The target was the exodeoxyribonuclease 7 small subunit from Advenella.

Target sequence: MTENAKTDTVALPDQFEAALGELESIVTQMEDNSMSLEASIAAYERGVRLARVCQDKLDTAEQQISVLRNNMLVPLGETGSSES

Starting antibody Fv, with heavy and light chains each numbered sequentially: VH: QVQLVESGGGVVRPGRSLRLSCAASGFTFSNYGFNWVRQAPGKGLEWVAYINSDGSKKYYRDSVKGRFTISRDDSKNTLYLQMNSLRTEDTAVYYCARNAKGLFFLDLGNYSIKVWGLGTTVTVSS VL: DIVMTQSPLSLSVTPGEPASISCRSSQSLLESYIFITVDWYLQKPGHSPQLLIYLESVRSSGVPDRFSGSGSGTEYTLKISRVEAEDVGVYYCMQNSQYSRTFGQGTKLEIK

This is the structural model for those sequences.
């Protein structure tokens, strides 16, 4: 049984840019065909975890953008100074 | 705003049935999996059931298998829990709970529970 | 089923001091053929639960950096570097996969 080298040996990045950078590195390593089967499985699992971090950060940003668009679309004069 | 509102709780006798509903708003319902999680008075959280985003997979804790059915109606943005053959140990607050968004480019769900409703109370007593 | 056992079950902490909560699984989550992760949740008095930490160590949006998570295999830990009054409540670890979710029994945190 191949041991699953989950995040427990190396903590996941908490920032989008770091998570994306590491994900890109893993993809490059896998493209080189230099990895054993066991290493490829571990890289795939770490890549999935990194992608979840990236997706969470994108979802947060998308929600923030949606709030900004809604505030900008409120009619002038009726909601100016009272807009929360 | 993202919101989950449960309804359908009440007081029933053992052996009876009850159907819980959870109305969802503020997000695209079909993108997410959902859970029911319950909490007996003075006790901890207990997972009850899960349904994935397209409804093709449903899972239950062992103690409710065969008695409870989770379902979803995406046209109404509503999650359901049909509870049959209720027992006194099913007495709890039942929470509707939405998973975090899954990975759209991989065939893997995200099972962390990001959004919770306020709960609806089910009391099963003689 | 995987059992998650929390320790301690109750904690009383002076404001500004650290706190640590452990969660142990009945079997190694690394030995599974399925993808299993660990989350931490906080239920403040009178409120629904909220996600604090996912993927063992990643803070959910809006969670202060005084919260941190770690662990592997059978042992998982939530740490609060400096406890504040708003941190009062019951903390739950949870293992999760596509098939099941299992909560620990909870750890009640109170302020001295």
């Amino acid at each position: 049984m191949t041991e699953n080298a989950k995040t427990d040996t190396v903590a996941l990045p908490d920032q989008f840019e770091a998570a994306l950078g590491e994900l890109e590195s893993i993809v490059t390593q896998m493209e080189d065909n230099s990895m054993s089967l066991e290493a490829s499985i571990a890289a795939y699992e770490r890549g999935v975890r990194l992608a979840r971090v990236c997706q969470d950060k994108l979802d947060t940003a998308e929600q923030q953008i949606s709030v900004l668009r809604n505030n900008m679309l409120v009619p002038l004069g009726e909601t100016g100074s009272s807009e929360s | 705003q993202v919101q989950l509102v449960e309804s359908g709780g009440g007081v029933v006798r053992p052996g009876r049935s009850l159907r819980l509903s959870c109305a969802a708003s503020g997000f695209t319902f079909s993108n997410y999996g959902f859970n029911w999680v319950r909490q007996a008075p003075g006790k901890g959280l207990e997972w009850v059931a899960y349904i994935n985003s397209d409804g093709s997979k449903k899972y239950y804790r062992d103690s409710v298998k065969g008695r409870f059915t989770i379902s979803r109606d995406d046209s109404k943005n509503t999650l359901y829990l049909q509870m049959n053959s209720l027992r006194t140990e099913d007495t709890a607050v039942y929470y509707c709970a939405r998973n975090a968004k899954g990975l759209f480019f991989l065939d893997l769900g995200n099972y962390s529970i990001k959004v919770w409703g306020l709960g609806t109370t089910v009391t099963v007593s003689s | 089923d995987i059992v998650m056992t929390q320790s301690p079950l109750s904690l009383s902490v002076t404001p500004g001091e650290p706190a640590s909560i452990s969660c142990r699984s009945s079997q190694s989550l690394l030995e599974s053929y399925i993808f299993i992760t660990v989350d931490w949740y906080l239920q403040k008095p009178g409120h629904s639960p909220q996600l604090l930490i996912y993927l063992e160590s990643v803070r959910s949006s809006g969670v202060p950096d005084r919260f941190s998570g770690s662990g592997s295999g059978t042992e998982y830990t939530l740490k609060i570097s400096r406890v504040e009054a708003e941190d009062v409540g019951v903390y739950y670890c949870m293992q999760n996969s596509q098939y099941s979710r299992t909560f620990g029994q909870g750890t009640k945190l109170e302020i001295k």

All structures and changes in binding were predicted by computation, and none was confirmed by measurement.

The first mutant was heavy Leu103Pro + light Ile34Phe. In CDR-H3, Leu103 lay against target Ala51 and Arg52, while Ile34 in CDR-L1 had no steady contact. Predicted affinity improved, and this became the working design. In a shifted pose, the proline kept the leucine's partners and added target Gln55, and the phenylalanine met target Tyr44, Glu45 and Val48. Broader coverage of this helical surface may have helped, though neither substitution was tested alone.

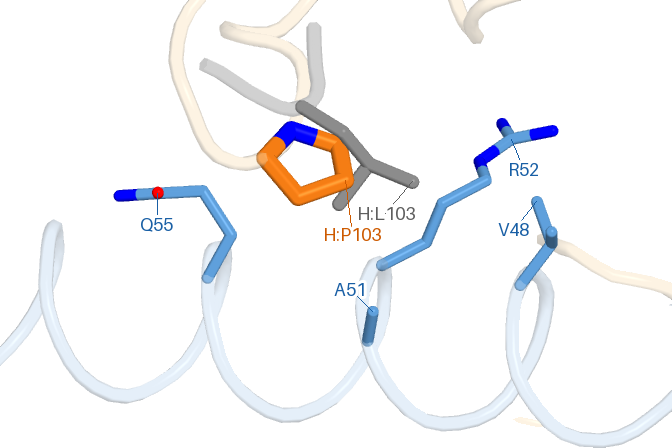
Heavy Leu103Pro beside target Val48, Ala51, Arg52 and Gln55, with the old side chain gray, the new one orange and target residues blue. In every panel, a dashed line is a polar contact in that particular model; some don't hold up in repeat predictions, and the text doesn't count them.

Heavy Tyr111Thr + light Ile36Thr replaced a CDR-H3 tyrosine resting on target Arg52 and a CDR-L1 isoleucine with no stable partner. The pair made modelled binding stronger and was carried forward. Heavy Thr111 only grazed Arg52, but light Thr36 now lay against it and light Phe34 gained a backbone hydrogen bond to it. The smaller side chains perhaps let CDR-L1 settle around the arginine.

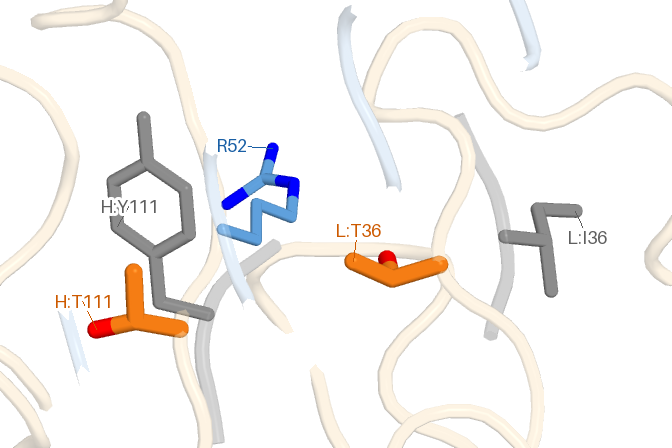
Heavy Tyr111Thr + light Ile36Thr around target Arg52.

Heavy Ala100Glu + Asn110Tyr altered CDR-H3, where Ala100 brushed target Asp56 and Asn110 made a backbone hydrogen bond to target Arg52. By the model's reckoning, this was a far weaker binder than the working design. Glu100 sat close to target Asp56 and Asp59, which probably repelled it. Tyr110 made no steady contact, and heavy Tyr32 and Lys101 lost interactions with Asp59.

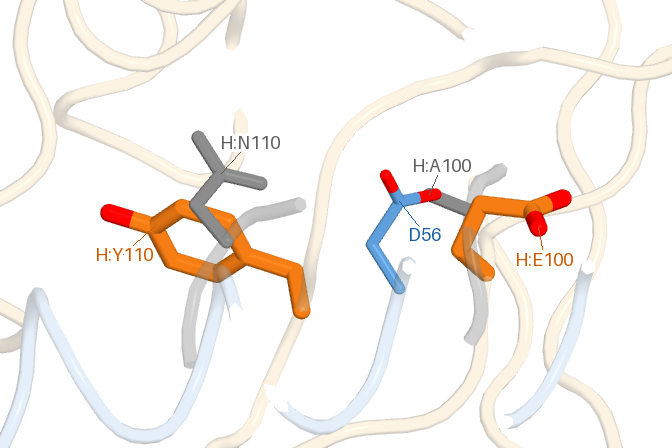
Heavy Ala100Glu + Asn110Tyr, shown with target Asp56.

In light Phe34Tyr + Tyr54Trp, the outgoing Phe34 had a backbone hydrogen bond to target Arg52, and framework Tyr54 a hydrogen bond to target Asp56. Against the working design, the mutant was predicted to bind more weakly. Tyr34 kept the backbone bond, whereas Trp54 lay across target Arg52, Val53 and Asp56 without hydrogen bonding. That missing bond may explain the decline, along with light Arg59 losing its backbone bonds to target Asp14 and Lys57.

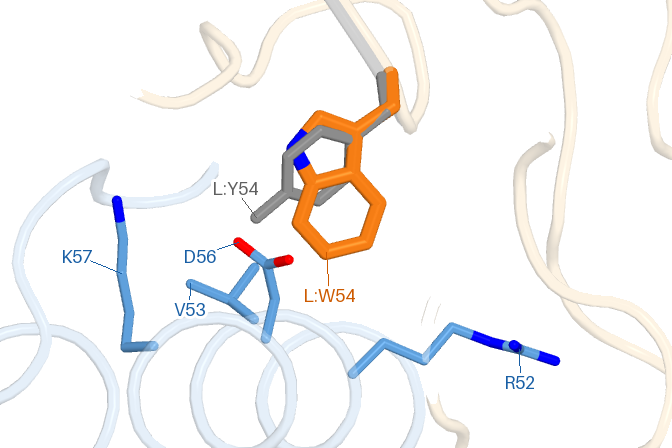
Light Tyr54Trp beside target Arg52, Val53, Asp56 and Lys57.

Next came heavy Lys114Glu + light Phe35Trp. Lys114 in CDR-H3 formed a salt bridge with target Asp56 and a hydrogen bond to Thr60, while Phe35 in CDR-L1 covered target Tyr44, Glu45, Val48 and Arg49. The mutant was expected to bind much worse. The pose moved, leaving Glu114 near the like charge of Asp56 and Trp35 without steady contact. Both repulsion and lost packing plausibly contributed.

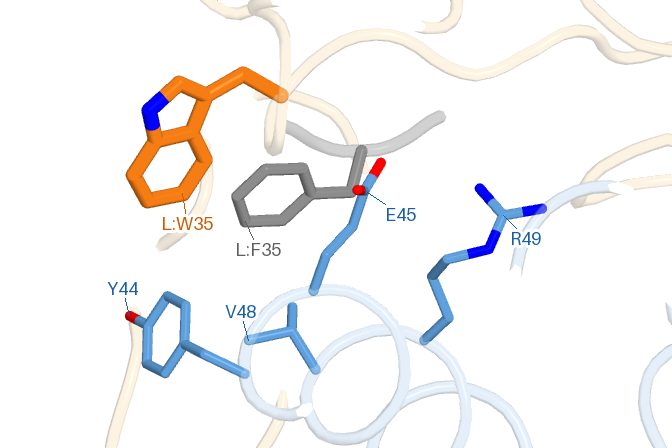
Light Phe35Trp with target Tyr44, Glu45, Val48 and Arg49.

Heavy Tyr32Trp + light Phe34Leu changed the CDR-H1 tyrosine hydrogen-bonded to target Asp59 and the phenylalanine with a backbone bond to target Arg52. Computed affinity declined. Trp32 hardly reached Asp59, and Leu34 only skimmed target Val48. The tyrosine hydroxyl probably suited the carboxylate better than an indole did, although the lost bond to Arg52 may also have mattered.

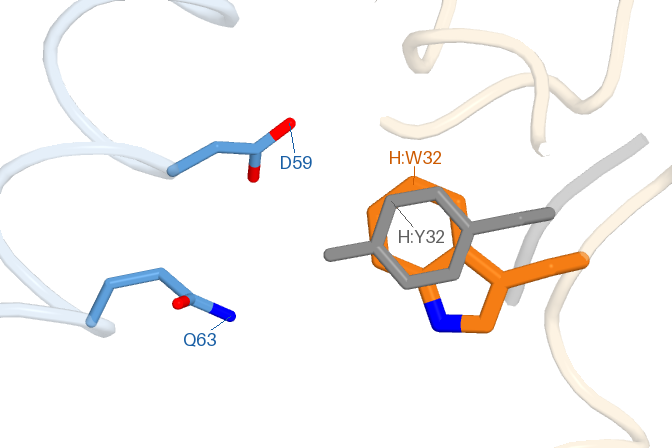
Heavy Tyr32Trp near target Asp59 and Gln63.

Heavy Thr111Ser + light Ser61Arg involved marginal contacts, Thr111 with target Arg52 and Ser61, in CDR-L2, with target Thr60. The substitutions made predicted binding weaker. Ser111 remained marginal, and Arg61 reached target Thr60 and Gln64. However, heavy Pro103, Leu106 and Asn110 lost contacts with target Gln55, Val48 and Arg52, respectively, suggesting that a loosened CDR-H3 outweighed the gain.

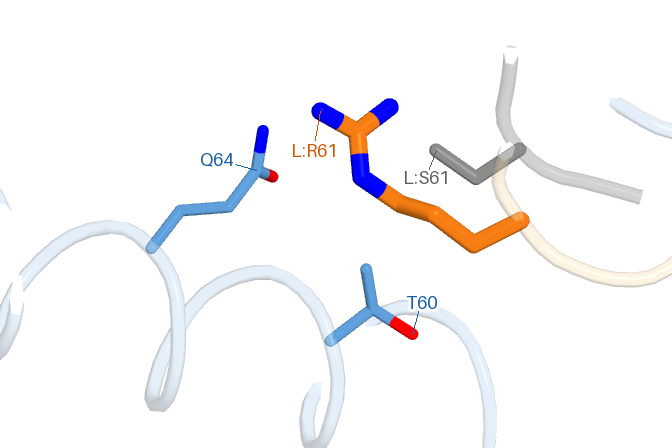
Light Ser61Arg beside target Thr60 and Gln64.

Heavy Tyr32Asn + light Phe35Lys exchanged the tyrosine bonded to target Asp59 and the ring covering target Tyr44, Glu45, Val48 and Arg49. The model rated this a far weaker binder than the working design. Asn32 had no steady contact, perhaps being too short. Lys35 formed a salt bridge with Glu45 but left Tyr44 and Val48, and the new charge pair apparently could not make up for the lost aromatic contacts.

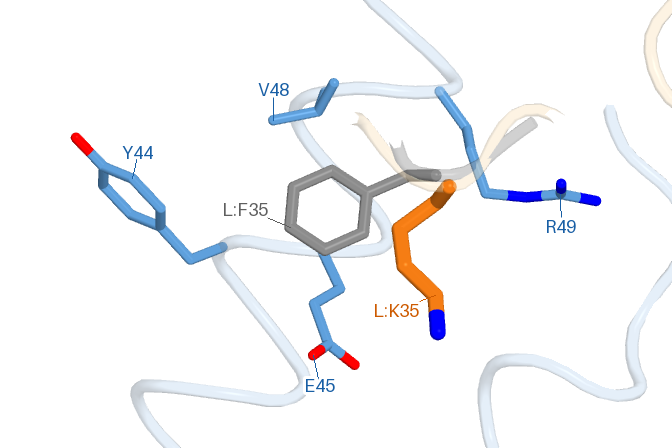
Light Phe35Lys with target Tyr44, Glu45, Val48 and Arg49.

Before light Phe34Gly + Ser57His, Phe34 held its backbone bond to target Arg52, and Ser57 in CDR-L2 lightly touched target Ala11, Leu12 and Asp14. Compared with the working design, modelled binding was weaker. His57 lay against Ala11 and Leu12 and hydrogen-bonded to the Leu12 backbone. Gly34 merely grazed target Glu45, and light Phe35 lost its contact there and its backbone bond to target Arg49. Glycine may have made CDR-L1 too flexible.

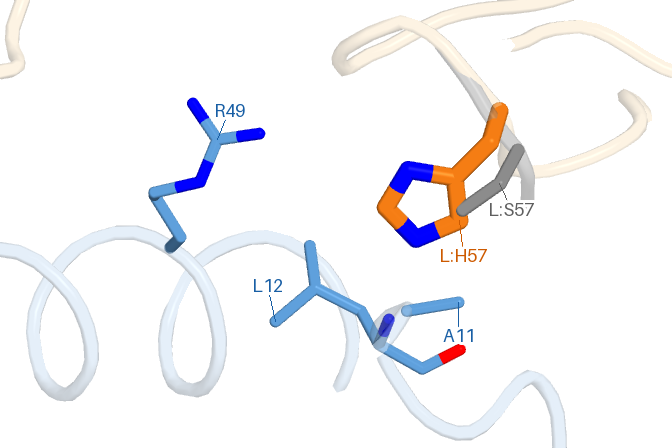
Light Ser57His near target Ala11, Leu12 and Arg49.

Light Leu55Gln + Arg59Asn fell within CDR-L2. Leu55 touched target Leu12 and Arg52, while Arg59 had a salt bridge with target Asp14 and backbone bonds to target Asp14 and Lys57. The mutant was predicted to bind worse. Gln55 added hydrogen bonding to target Arg49, but Asn59 scarcely reached the arginine's former partners. Losing the salt bridge was a likely cost, and heavy Asn110 and light Thr36 also let go of target Arg52.

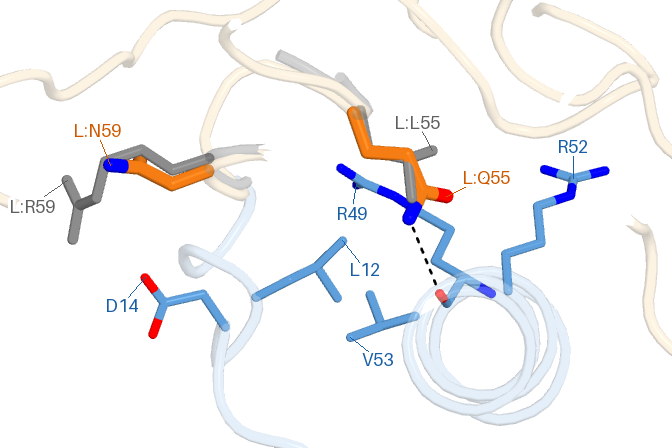
Light Leu55Gln + Arg59Asn among target Leu12, Asp14, Arg49, Arg52 and Val53.

Heavy Gly102Tyr + light Tyr54Lys replaced a CDR-H3 glycine that brushed target Gln55 and the tyrosine bonded to target Asp56. Predicted affinity fell sharply. The antibody could not be placed reliably on the target, so no contacts were available to explain the result.

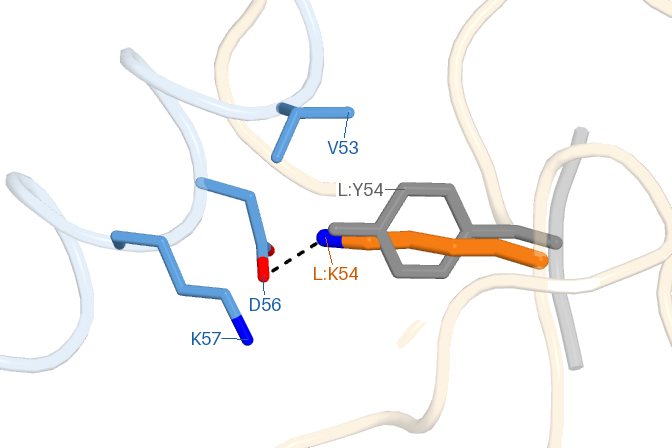
Light Tyr54Lys with target Val53, Asp56 and Lys57.

In light Leu30Ile + Glu56Gly, the CDR-L1 leucine had no steady contact, and the CDR-L2 glutamate had a salt bridge with target Arg49. Together the substitutions made computed binding far weaker. No trustworthy pose emerged, so blaming the loss of that charge pair is only a guess.

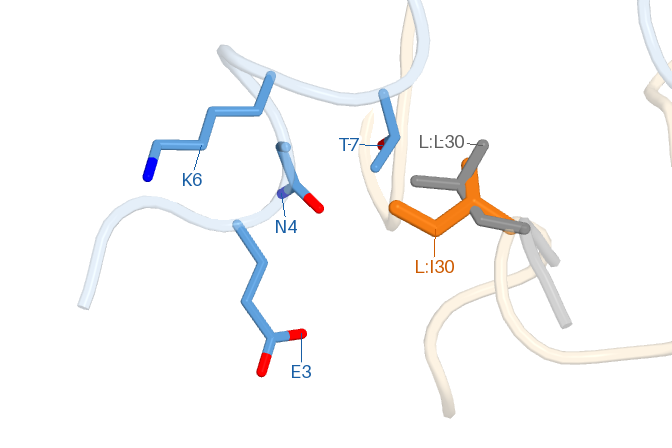
Light Leu30Ile with target Glu3, Asn4, Lys6 and Thr7.

Heavy Ser112Thr + light Thr37Asp changed a CDR-H3 serine without a stable partner and a CDR-L1 threonine just touching target Arg49. By the model's reckoning this was a stronger binder, and it became the working design. Both new residues engaged target Arg52, Thr112 through a hydrogen bond and Asp37 through a salt bridge. Light Thr36 gained a backbone bond to Arg49, while light Phe34 and Phe35 lost their backbone bonds to the target. Giving the positive Arg52 polar partners from both chains likely helped, though the two contributions could not be separated.

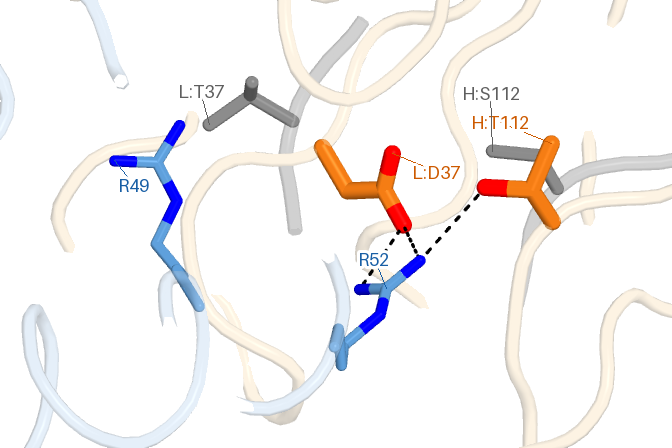
Heavy Ser112Thr + light Thr37Asp beside target Arg49 and Arg52.

Light Asp37Ile + Arg59Pro replaced the residues salt-bridged to target Arg52 and Asp14, respectively. Set against the new working design, the mutant had weaker predicted binding. The pose shifted, with Ile37 only skimming target Arg49 and Arg52, Pro59 resting on Asp14 without bonding, and heavy Thr112 losing its hydrogen bond. Nonpolar residues probably served these charged partners poorly.

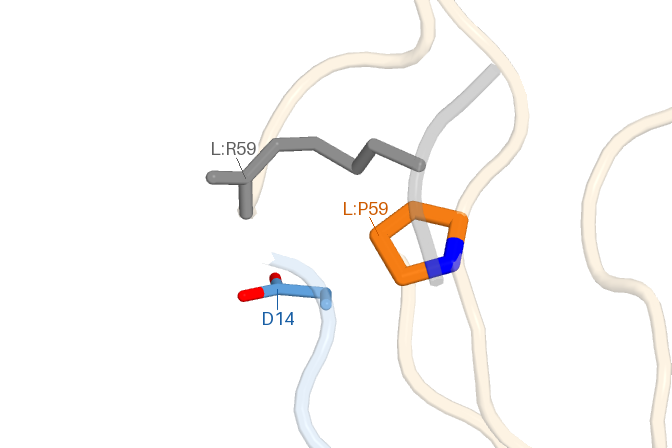
Light Arg59Pro beside target Asp14.

Heavy Leu106Asn + light Phe35Lys altered a CDR-H3 leucine lying on target Val48 and the ring covering target Tyr44, Glu45 and Val48. This mutant was expected to bind worse. The pose changed, and neither new residue kept a steady contact, so this time Lys35 formed no salt bridge. The surface around Val48 seemed to prefer hydrophobic partners.

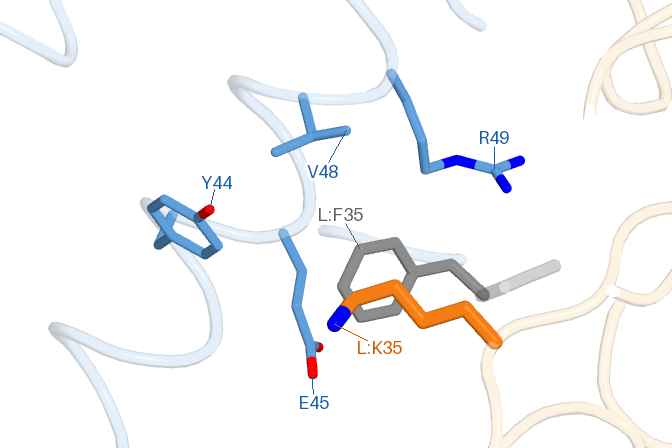
Light Phe35Lys shown with target Tyr44, Glu45, Val48 and Arg49.

Light Ser57Lys + Val58Lys changed CDR-L2, where Ser57 grazed target Ala11, Leu12 and Asp14, and Val58 nestled against target Leu12 and Val53. Modelled affinity dropped steeply. Without a dependable pose the cause stayed uncertain, but long, charged side chains may have fitted badly against that nonpolar patch.

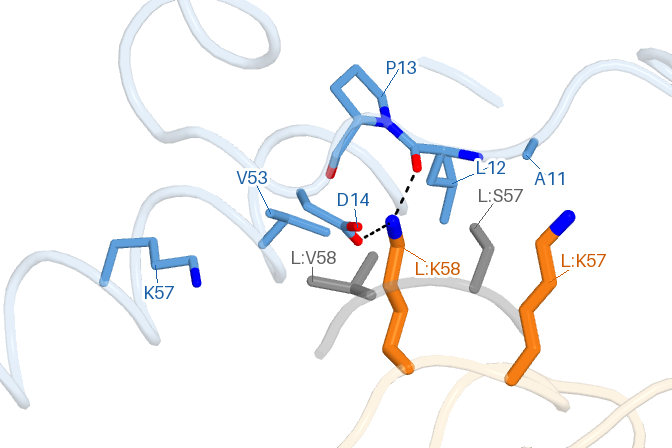
Light Ser57Lys + Val58Lys with target Ala11, Leu12, Pro13, Asp14, Val53 and Lys57.

The best design overall carried heavy Leu103Pro + Tyr111Thr + Ser112Thr and light Ile34Phe + Ile36Thr + Thr37Asp. It was predicted to bind far better than the starting antibody, with moderate confidence in its modelled interface.

Final sequence: VH: QVQLVESGGGVVRPGRSLRLSCAASGFTFSNYGFNWVRQAPGKGLEWVAYINSDGSKKYYRDSVKGRFTISRDDSKNTLYLQMNSLRTEDTAVYYCARNAKGPFFLDLGNTTIKVWGLGTTVTVSS VL: DIVMTQSPLSLSVTPGEPASISCRSSQSLLESYFFTDVDWYLQKPGHSPQLLIYLESVRSSGVPDRFSGSGSGTEYTLKISRVEAEDVGVYYCMQNSQYSRTFGQGTKLEIK

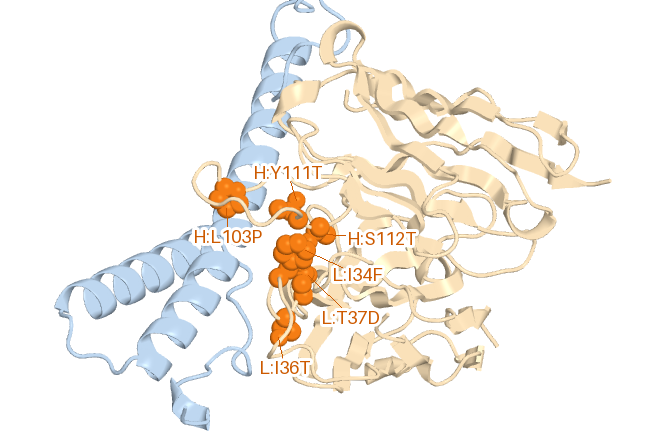
The final complex, with the target pale blue, the binder pale orange and side chains that differ from the start as orange spheres.

The predictions favored a binder that surrounded target Arg52, with a carboxylate at light 37, a hydroxyl at heavy 112, and nonpolar contact from heavy Pro103 and light Leu55. They also favored complementary charges elsewhere: heavy Lys114 with target Asp56, light Glu56 with target Arg49, and light Arg59 with target Asp14. Tyrosines at heavy 32 and light 54 supplied hydrogen bonds to target Asp59 and Asp56. Hydrophobic side chains suited two patches, with light Phe35 and heavy Leu106 around target Val48, and light Val58 against target Leu12 and Val53.

The predictions disfavored acidic residues near target Asp56 and Asp59, lysines on the hydrophobic patches, and tryptophan in place of the contacting aromatics. New peripheral contacts from light 57 or 61 did not pay when central ones loosened. Because every mutant combined two substitutions, these preferences for individual positions remain inferences.